# Side-chain preferences of a nanobody against a Legionellales carrier domain

A lone phenylalanine is the only aromatic residue in the site examined here, a patch of helices and loops on a carrier domain-containing protein from Legionellales. The binder is a nanobody of 122 residues.

Target sequence: MDTLTRLKTMLSQEFGIEISQIDSQSTIQGNLNLDSVDVISLVASIEIKFNISLNEEDLLPIETLQQLADLIDERTKHG

Starting nanobody: QVQLQESGGGLVQAGGSLRLSCAASGSIFSIYRIGWYRQAPGKEREFVATILRGGITVYADSVKGRFTISRDNAKNTVYLQMNSLKPEDTAVYYCAVKPGVRRGDSEKYIYWGQGTQVTVSS

Co-folded model of the target and the binder:
């Protein structure tokens, strides 16, 4: 299962956002409208679900869900 | 729409424990984030802990390892178990919910309880 699909599923399960309303170009601030506690929760959810390390500052340059999926992919590959 | 009733606050000595409860009325399907904030005299309200719709929990650094949030969906109730309490934990604790609807007005509304006082004496 690709990262974007897993990310959409996590958003639906934990944030109650209908999967049909989410696509790769959905923006984290605009379309998803996350407040500061939502951002902390998103970071924690990603760390748990994808077993990676992430902090709030890593999300600053991220605008779209596809960019977030790419960041997750980058953090899951390495030695 | 969602009404919140907190209970369980009180006076406790440092090192002690309290368990706060927040009973929510209304549809649990519309709530994805329920949690606790606190406000000490002269300070801004600060985040304490939240539990997400799928069960993931998130804590402020100042309470990690000491506080545990949990949820009983059958009772529409969220609990905050507070252990190893410090005088710095003294505050009014507020239950807060954010509904899981994608409409703009619901995403801007956090519903707050009336608050319950927690006082930790040294």
């Amino acid at each position: 299962m690709d990262t974007l699909t897993r990310l959409k599923t996590m958003l639906s399960q934990e944030f109650g956002i209908e999967i049909s309303q989410i696509d790769s170009q959905s923006t984290i601030q605009g379309n998803l409208n996350l407040d500061s506690v939502d951002v902390i929760s998103l970071v924690a959810s990603i760390e748990i679900k994808f077993n990676i390390s992430l902090n709030e500052e890593d999300l600053l340059p991220i605008e779209t869900l596809q960019q977030l999926a790419d960041l997750i992919d980058e953090r899951t590959k390495h030695g | 729409q969602v009404q919140l009733q907190e209970s369980g606050g009180g006076l406790v000595q440092a090192g002690g424990s309290l368990r706060l409860s927040c009973a929510a009325s209304g549809s649990i399907f519309s709530i994805y984030r329920i949690g606790w904030y606190r406000q000490a005299p002269g300070k801004e309200r600060e985040f304490v802990a939240t539990i997400l719709r799928g069960g993931i929990t998130v804590y402020a650094d100042s309470v990690k390892g000491r506080f545990t949030i949990s949820r009983d969906n059958a009772k529409n109730t969220v609990y905050l178990q507070m252990n190893s309490l410090k005088p710095e934990d003294t505050a009014v604790y507020y239950c807060a919910v954010k509904p899981g609807v994608r409409r703009g007005d619901s995403e801007k509304y956090i519903y707050w309880g009336q608050g319950t006082q927690v006082t930790v004496s040294s």

All structures are computed, and the effect of each mutation is deduced from a prediction of the interface, with nothing measured. Each variant is built on, and compared with, the best design so far, called the incumbent. Numbering is sequential along each chain and follows no antibody scheme. Mutated residues belong to the binder, and the partners they contact belong to the target.

## 1. Y32L and I56R

Tyr32 in CDR1 rests against the target's Phe15 and Asp38, hydrogen-bonding to the latter, while Ile56 in CDR2 lies against Glu14, Ser45 and Ile48. With Y32L and I56R in place, the target is predicted to be engaged less well than by the starting design, which remains the incumbent. No reliable pose emerges. Leucine cannot hydrogen-bond to Asp38, but either mutation could be responsible.

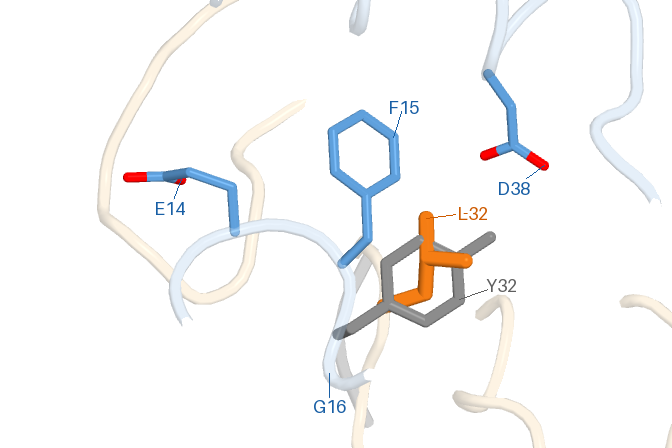
Y32L, laid onto the earlier pose near Phe15 and Asp38, with the old side chain gray, the new one orange and target residues blue. In every panel, a dashed line is a polar contact in that particular model; the description keeps to bonds found in a majority of the models.

## 2. Y32R

Y32R alone replaces the tyrosine that meets Phe15 and Asp38. Predicted binding surpasses that of the incumbent, and the mutation is kept. Arginine forms a salt bridge with Asp38, packs against Phe15 and Ile17, and hydrogen-bonds to the target backbone at Phe15, Leu32 and Asn33. A positive group with several donors appears well matched to this cluster of carboxylate and carbonyl oxygens.

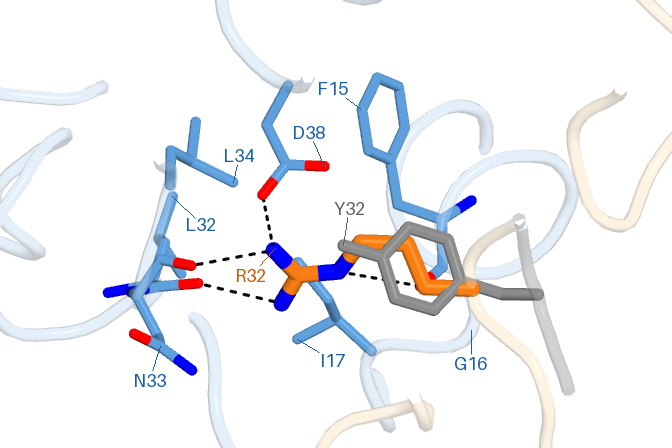
Y32R among the target's Phe15, Leu32, Asn33 and Asp38.

## 3. L52H and D105S

Leu52 in CDR2 touches Glu14, Phe15 and Ser41, whereas Asp105 in CDR3 has no stable partner. Set against the incumbent, the L52H/D105S variant shows superior computed binding, and both mutations are carried forward. His52 still meets Phe15 and adds hydrogen bonds to Asp38 and Ser41, while Ser105 stays clear of the target. A polar ring plausibly suits this partly polar surface, although removing a negative charge near an acidic target may also help.

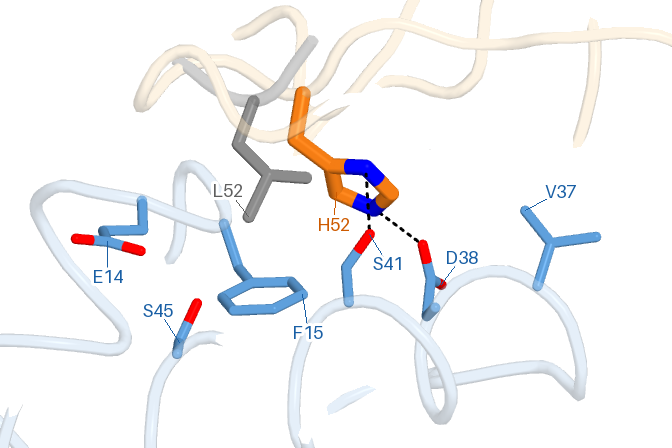
L52H beside the target's Phe15, Asp38 and Ser41.

## 4. V101P

Val101 in CDR3 makes backbone-to-backbone hydrogen bonds with Gly16 and Glu18, and leans on Ile17 and Gln21. Predicted affinity for V101P falls sharply, so valine stays. Proline only grazes Gly16. Its ring restricts the backbone and removes the amide hydrogen, which probably prevents pairing with the target loop.

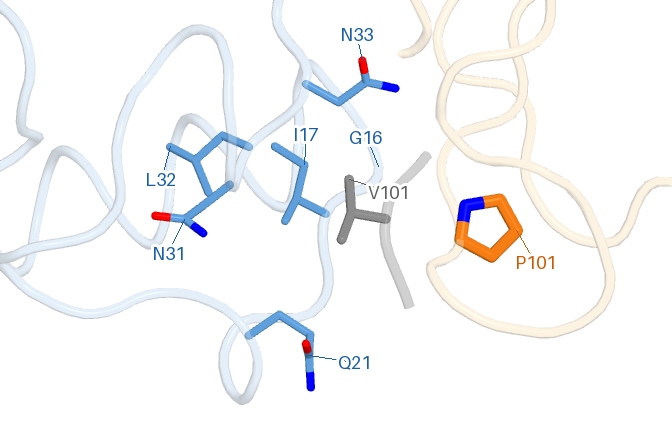
V101P near the target's Gly16, Ile17 and Gln21.

## 5. K98H and I110R

In CDR3, Lys98 forms salt bridges with Asp35 and Asp38 and hydrogen-bonds to the backbone of the target's Asn33; Ile110 has no lasting contact. K98H with I110R brings a large predicted loss of affinity and is set aside. His98 scarcely reaches those three partners, and Arg110 finds none. Histidine's shorter, mostly neutral side chain is a likely cause, though Arg110 may contribute.

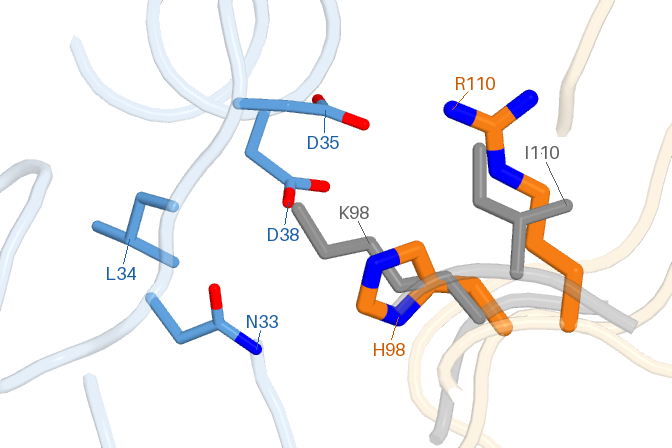
K98H and I110R, with the target's Asn33, Asp35 and Asp38.

## 6. R33K and I56M

The binder's Arg33, in CDR1, forms salt bridges with Asp35 and Asp38 and lies against Val37. Ile56 now sits on Ser41, Ala44 and Ser45. Carrying R33K and I56M, the binder is predicted to be severely impaired, and the incumbent stands. Lysine keeps both salt bridges and methionine keeps the same partners. Position 33 loses Val37 and His52 loses its bond to Ser41, but these small shifts hardly explain so large a decline.

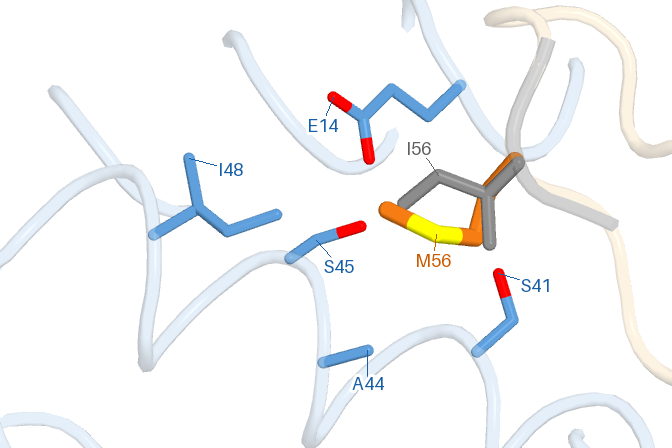
I56M beside the target's Ser41, Ala44 and Ser45.

## 7. K98Y

K98Y changes only the lysine that bridges Asp35 and Asp38. With tyrosine in place, the modelled engagement is far worse, and lysine is retained. Tyr98 merely brushes Asp35, and the binder's Arg32 loses two of its bonds to the target backbone. As with histidine, the result suggests that the paired aspartates need a long, positively charged partner here.

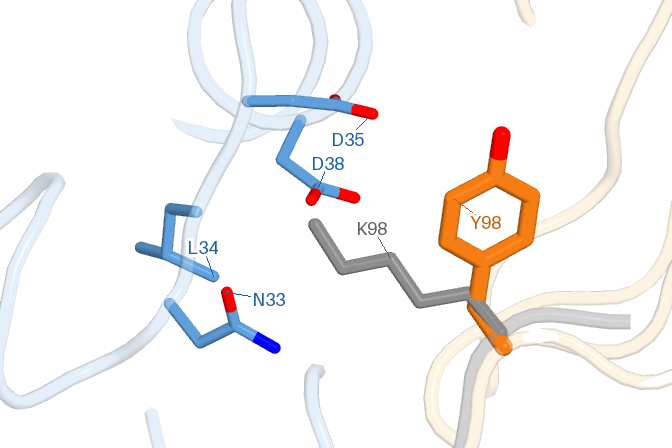
K98Y near the target's Asp35 and Asp38.

## 8. R33L and R103P

R33L replaces the CDR1 arginine that meets Asp35, Val37 and Asp38, and R103P replaces a CDR3 residue whose backbone hydrogen-bonds to Glu18. Predicted binding trails that of the incumbent by a wide margin, and neither mutation is kept. The complex has no dependable pose. Leucine cannot form salt bridges and proline may distort the loop, but their effects cannot be separated.

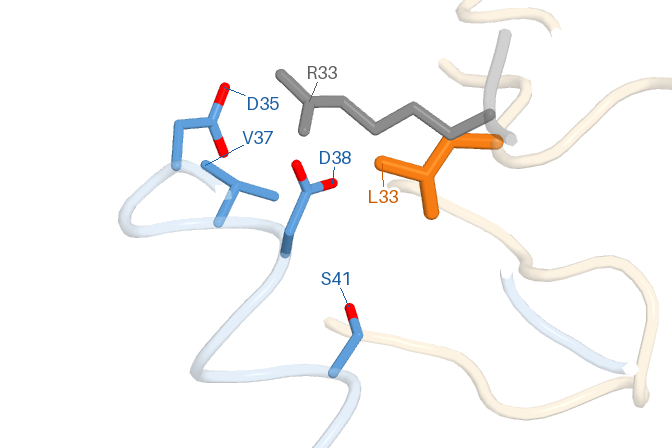
R33L with the target's Asp35, Val37 and Asp38.

## 9. Y109F

Tyr109 in CDR3 makes no persistent contact with the target. When Y109F is set against the incumbent, their computed binding is about equal, and tyrosine remains. Phenylalanine also lacks a partner, so the hydroxyl seems to contribute little.

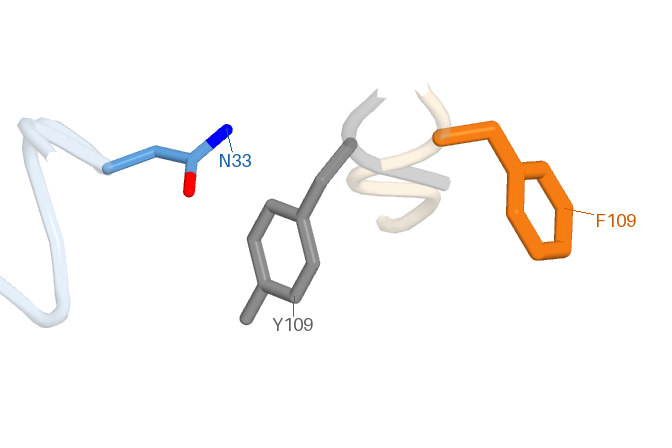
Y109F, with the target's Asn33.

## 10. G100T and V101I

Gly100 in CDR3 skims Phe15 and Gly16, next to Val101 and its backbone bonds to Gly16 and Glu18. Predicted affinity for G100T with V101I goes down, and the pair is dropped. Thr100 presses on Gly16, while Ile101 shifts to the target's Leu32 and Asn33 and loses both backbone bonds. Added bulk at either position may push the loop out of register.

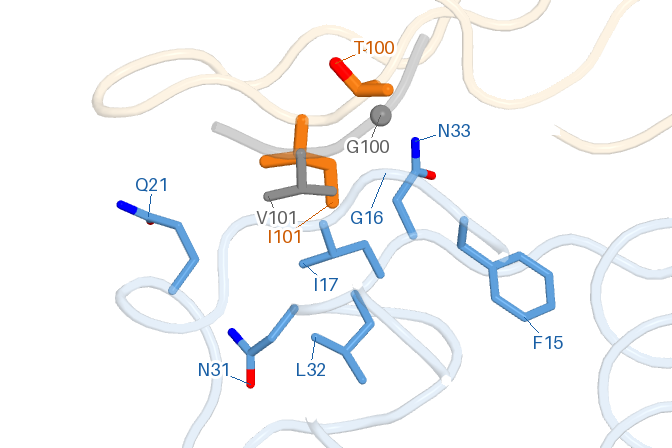
G100T and V101I near the target's Gly16, Ile17, Leu32 and Asn33.

## 11. I56R and Y109Q

Ile56 rests on the helix bearing Ser41, Ala44 and Ser45, and Tyr109 has no regular partner. I56R with Y109Q yields a predicted gain in affinity and becomes the incumbent. Arg56 keeps the packing and adds a hydrogen bond to Ser45, while Gln109 makes no steady contact. The added bond may explain the gain, though neither mutation is tested alone. I56R also appeared in variant 1, so that loss may reflect Y32L or the different background.

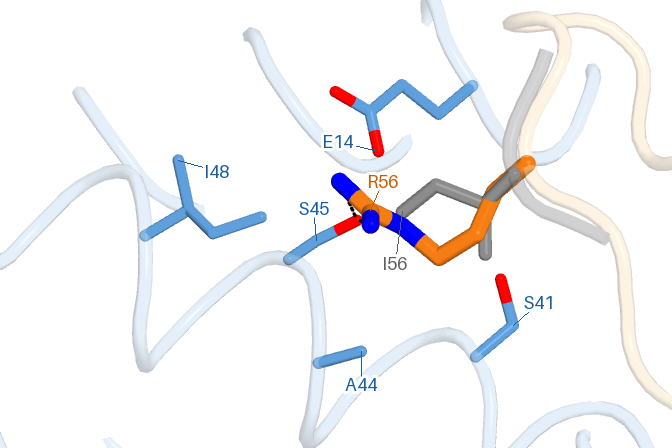
I56R against the target's Ser41, Ala44 and Ser45.

## 12. F29Y

Phe29 in CDR1 makes only glancing contact with Glu18. Carrying F29Y, the binder is essentially unchanged in predicted binding, and the incumbent is retained. Tyrosine finds no stable partner, consistent with a position at the rim of the interface.

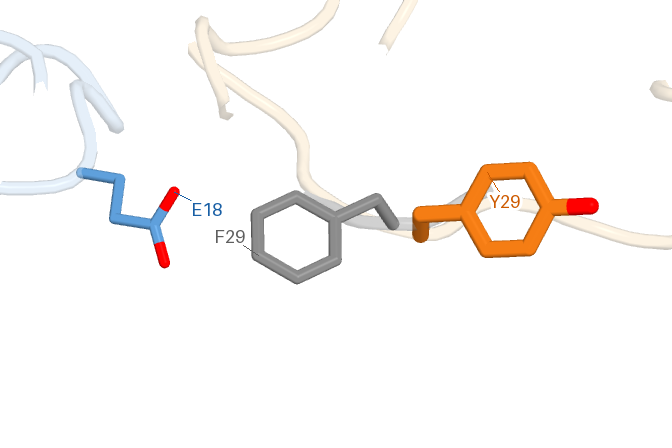
F29Y, with the target's Glu18.

## 13. V101Y

V101Y places an aromatic ring where valine meets Ile17 and Gln21 and pairs with the backbone of Gly16 and Glu18. The target is predicted to be engaged less well, and the mutation is discarded. Tyrosine keeps the packing and the Gly16 bond and also reaches Asn31, but both it and the binder's Arg103 lose their bonds to Glu18. The extra packing apparently fails to offset the disturbed backbone.

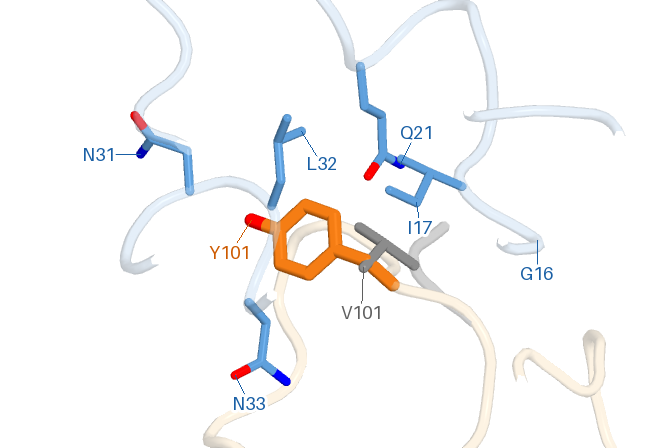
V101Y among the target's Gly16, Ile17, Gln21 and Asn31.

## 14. S30R and R102N

Ser30 in CDR1 lightly touches Gly16, and Arg102 in CDR3 lies against Glu18. Predicted binding by the S30R/R102N variant resembles that of the incumbent, which stays. Arg30 settles against Gly16, while Asn102 only brushes Glu18 and Gln21. Both changes may be minor, or they may cancel.

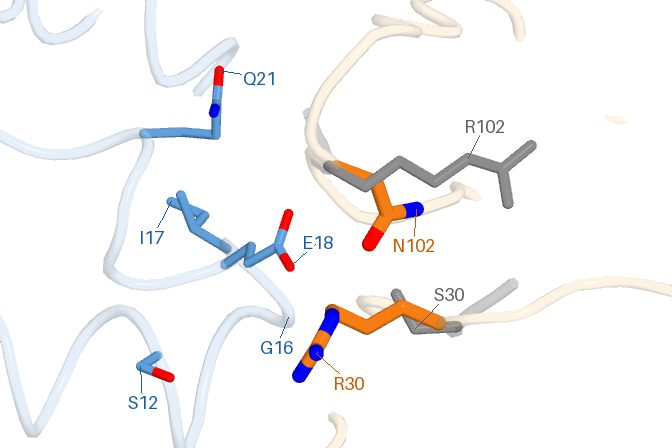
S30R and R102N near the target's Gly16, Glu18 and Gln21.

## 15. V101G

V101G removes the side chain that rests on Ile17 and Gln21. Compared with the incumbent, the variant has much the same computed binding and is not adopted. Glycine loses that packing and the Gly16 bond but preserves the backbone bond to Glu18. Proline, isoleucine and tyrosine all lacked this bond, which suggests that it matters more than the side chain does.

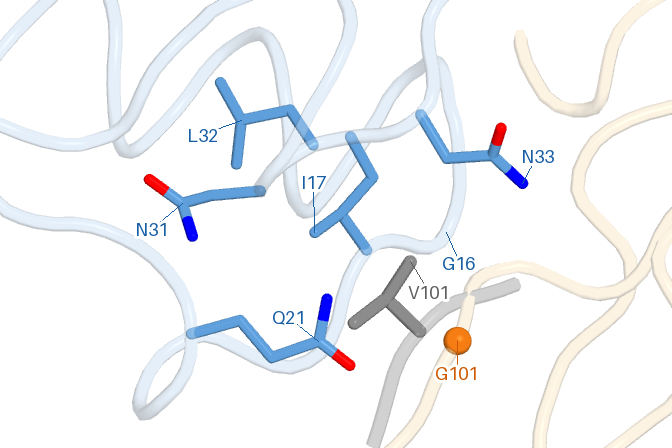
V101G near the target's Gly16, Ile17 and Gln21.

## 16. R32Q and H52F

The binder's Arg32 forms a salt bridge with Asp38 and three bonds to the target backbone, while His52 hydrogen-bonds to Asp38 and Ser41. Predicted affinity for R32Q with H52F drops steeply, and both are rejected. Gln32 retains contact with Phe15 and a hydrogen bond to Asp38, but loses the salt bridge and backbone bonds. Phe52 packs without hydrogen-bonding. The depleted polar network probably accounts for the decline, with each mutation's share unknown.

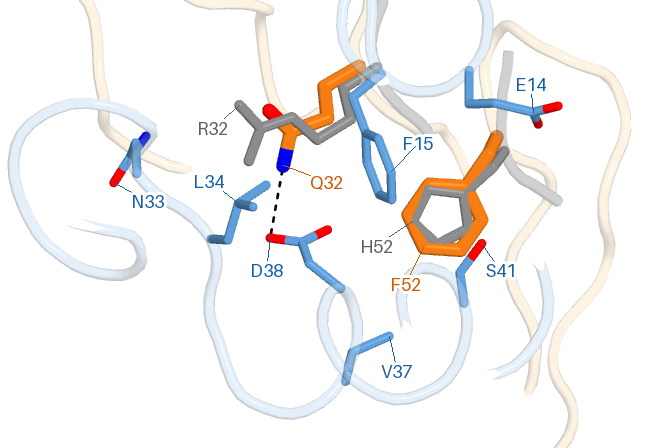
R32Q and H52F around the target's Phe15, Asp38 and Ser41.

## 17. F29I and E107A

Phe29 in CDR1 grazes Glu18, and Glu107 in CDR3 grazes the target's Asn33. F29I with E107A gives roughly the same predicted affinity, leaving the incumbent in place. Neither new residue holds a contact, and both positions appear peripheral.

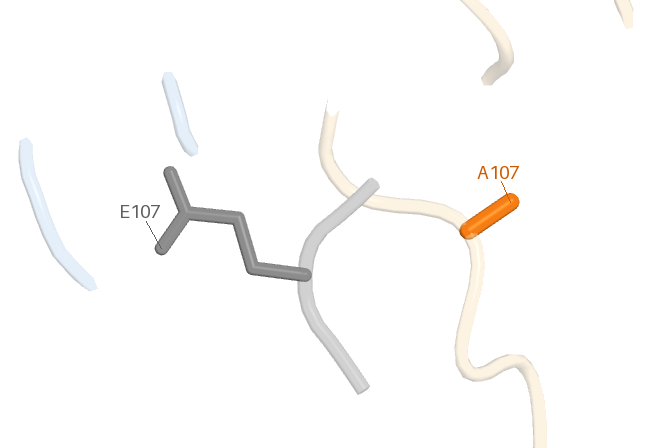
E107A, with the old binder laid onto the new pose and no target residue close enough to be drawn.

## The resulting design and the preferences of the site

The best design is variant 11, which carries Y32R, L52H, I56R, D105S and Y109Q. Its interface is modelled with confidence, and its predicted binding far exceeds that of the starting nanobody.

Final sequence: QVQLQESGGGLVQAGGSLRLSCAASGSIFSIRRIGWYRQAPGKEREFVATIHRGGRTVYADSVKGRFTISRDNAKNTVYLQMNSLKPEDTAVYYCAVKPGVRRGSSEKQIYWGQGTQVTVSS

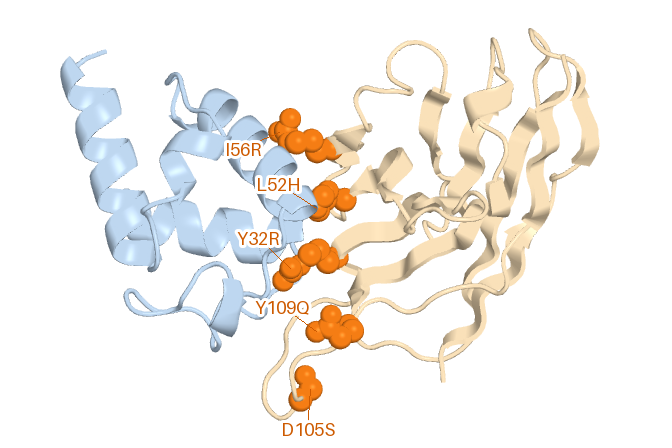
The final complex, with the target pale blue, the binder pale orange and side chains that differ from the start as orange spheres.

The predictions favor long, positively charged side chains around the target's Asp35 and Asp38, supplied by the binder's Arg32, Arg33 and Lys98. Charge alone may not suffice, since the variant with lysine at position 33 fares poorly. Along the target helix, they favor residues that both pack and hydrogen-bond, namely His52 at Asp38 and Ser41 and Arg56 at Ser45, although each arrived with a second mutation. The binder's Phe47 and Val58 add nonpolar contacts with Val37 and Ile40, respectively.

In CDR3, the predictions favor valine or glycine at position 101, with the backbone free to pair with the target's Glu18. Binder positions 29, 30, 102, 107 and 109 appear tolerant of the substitutions tried. The changes to avoid are proline or added bulk at position 101, and any exchange that strips positive charge or hydrogen-bond donors from around the two aspartates.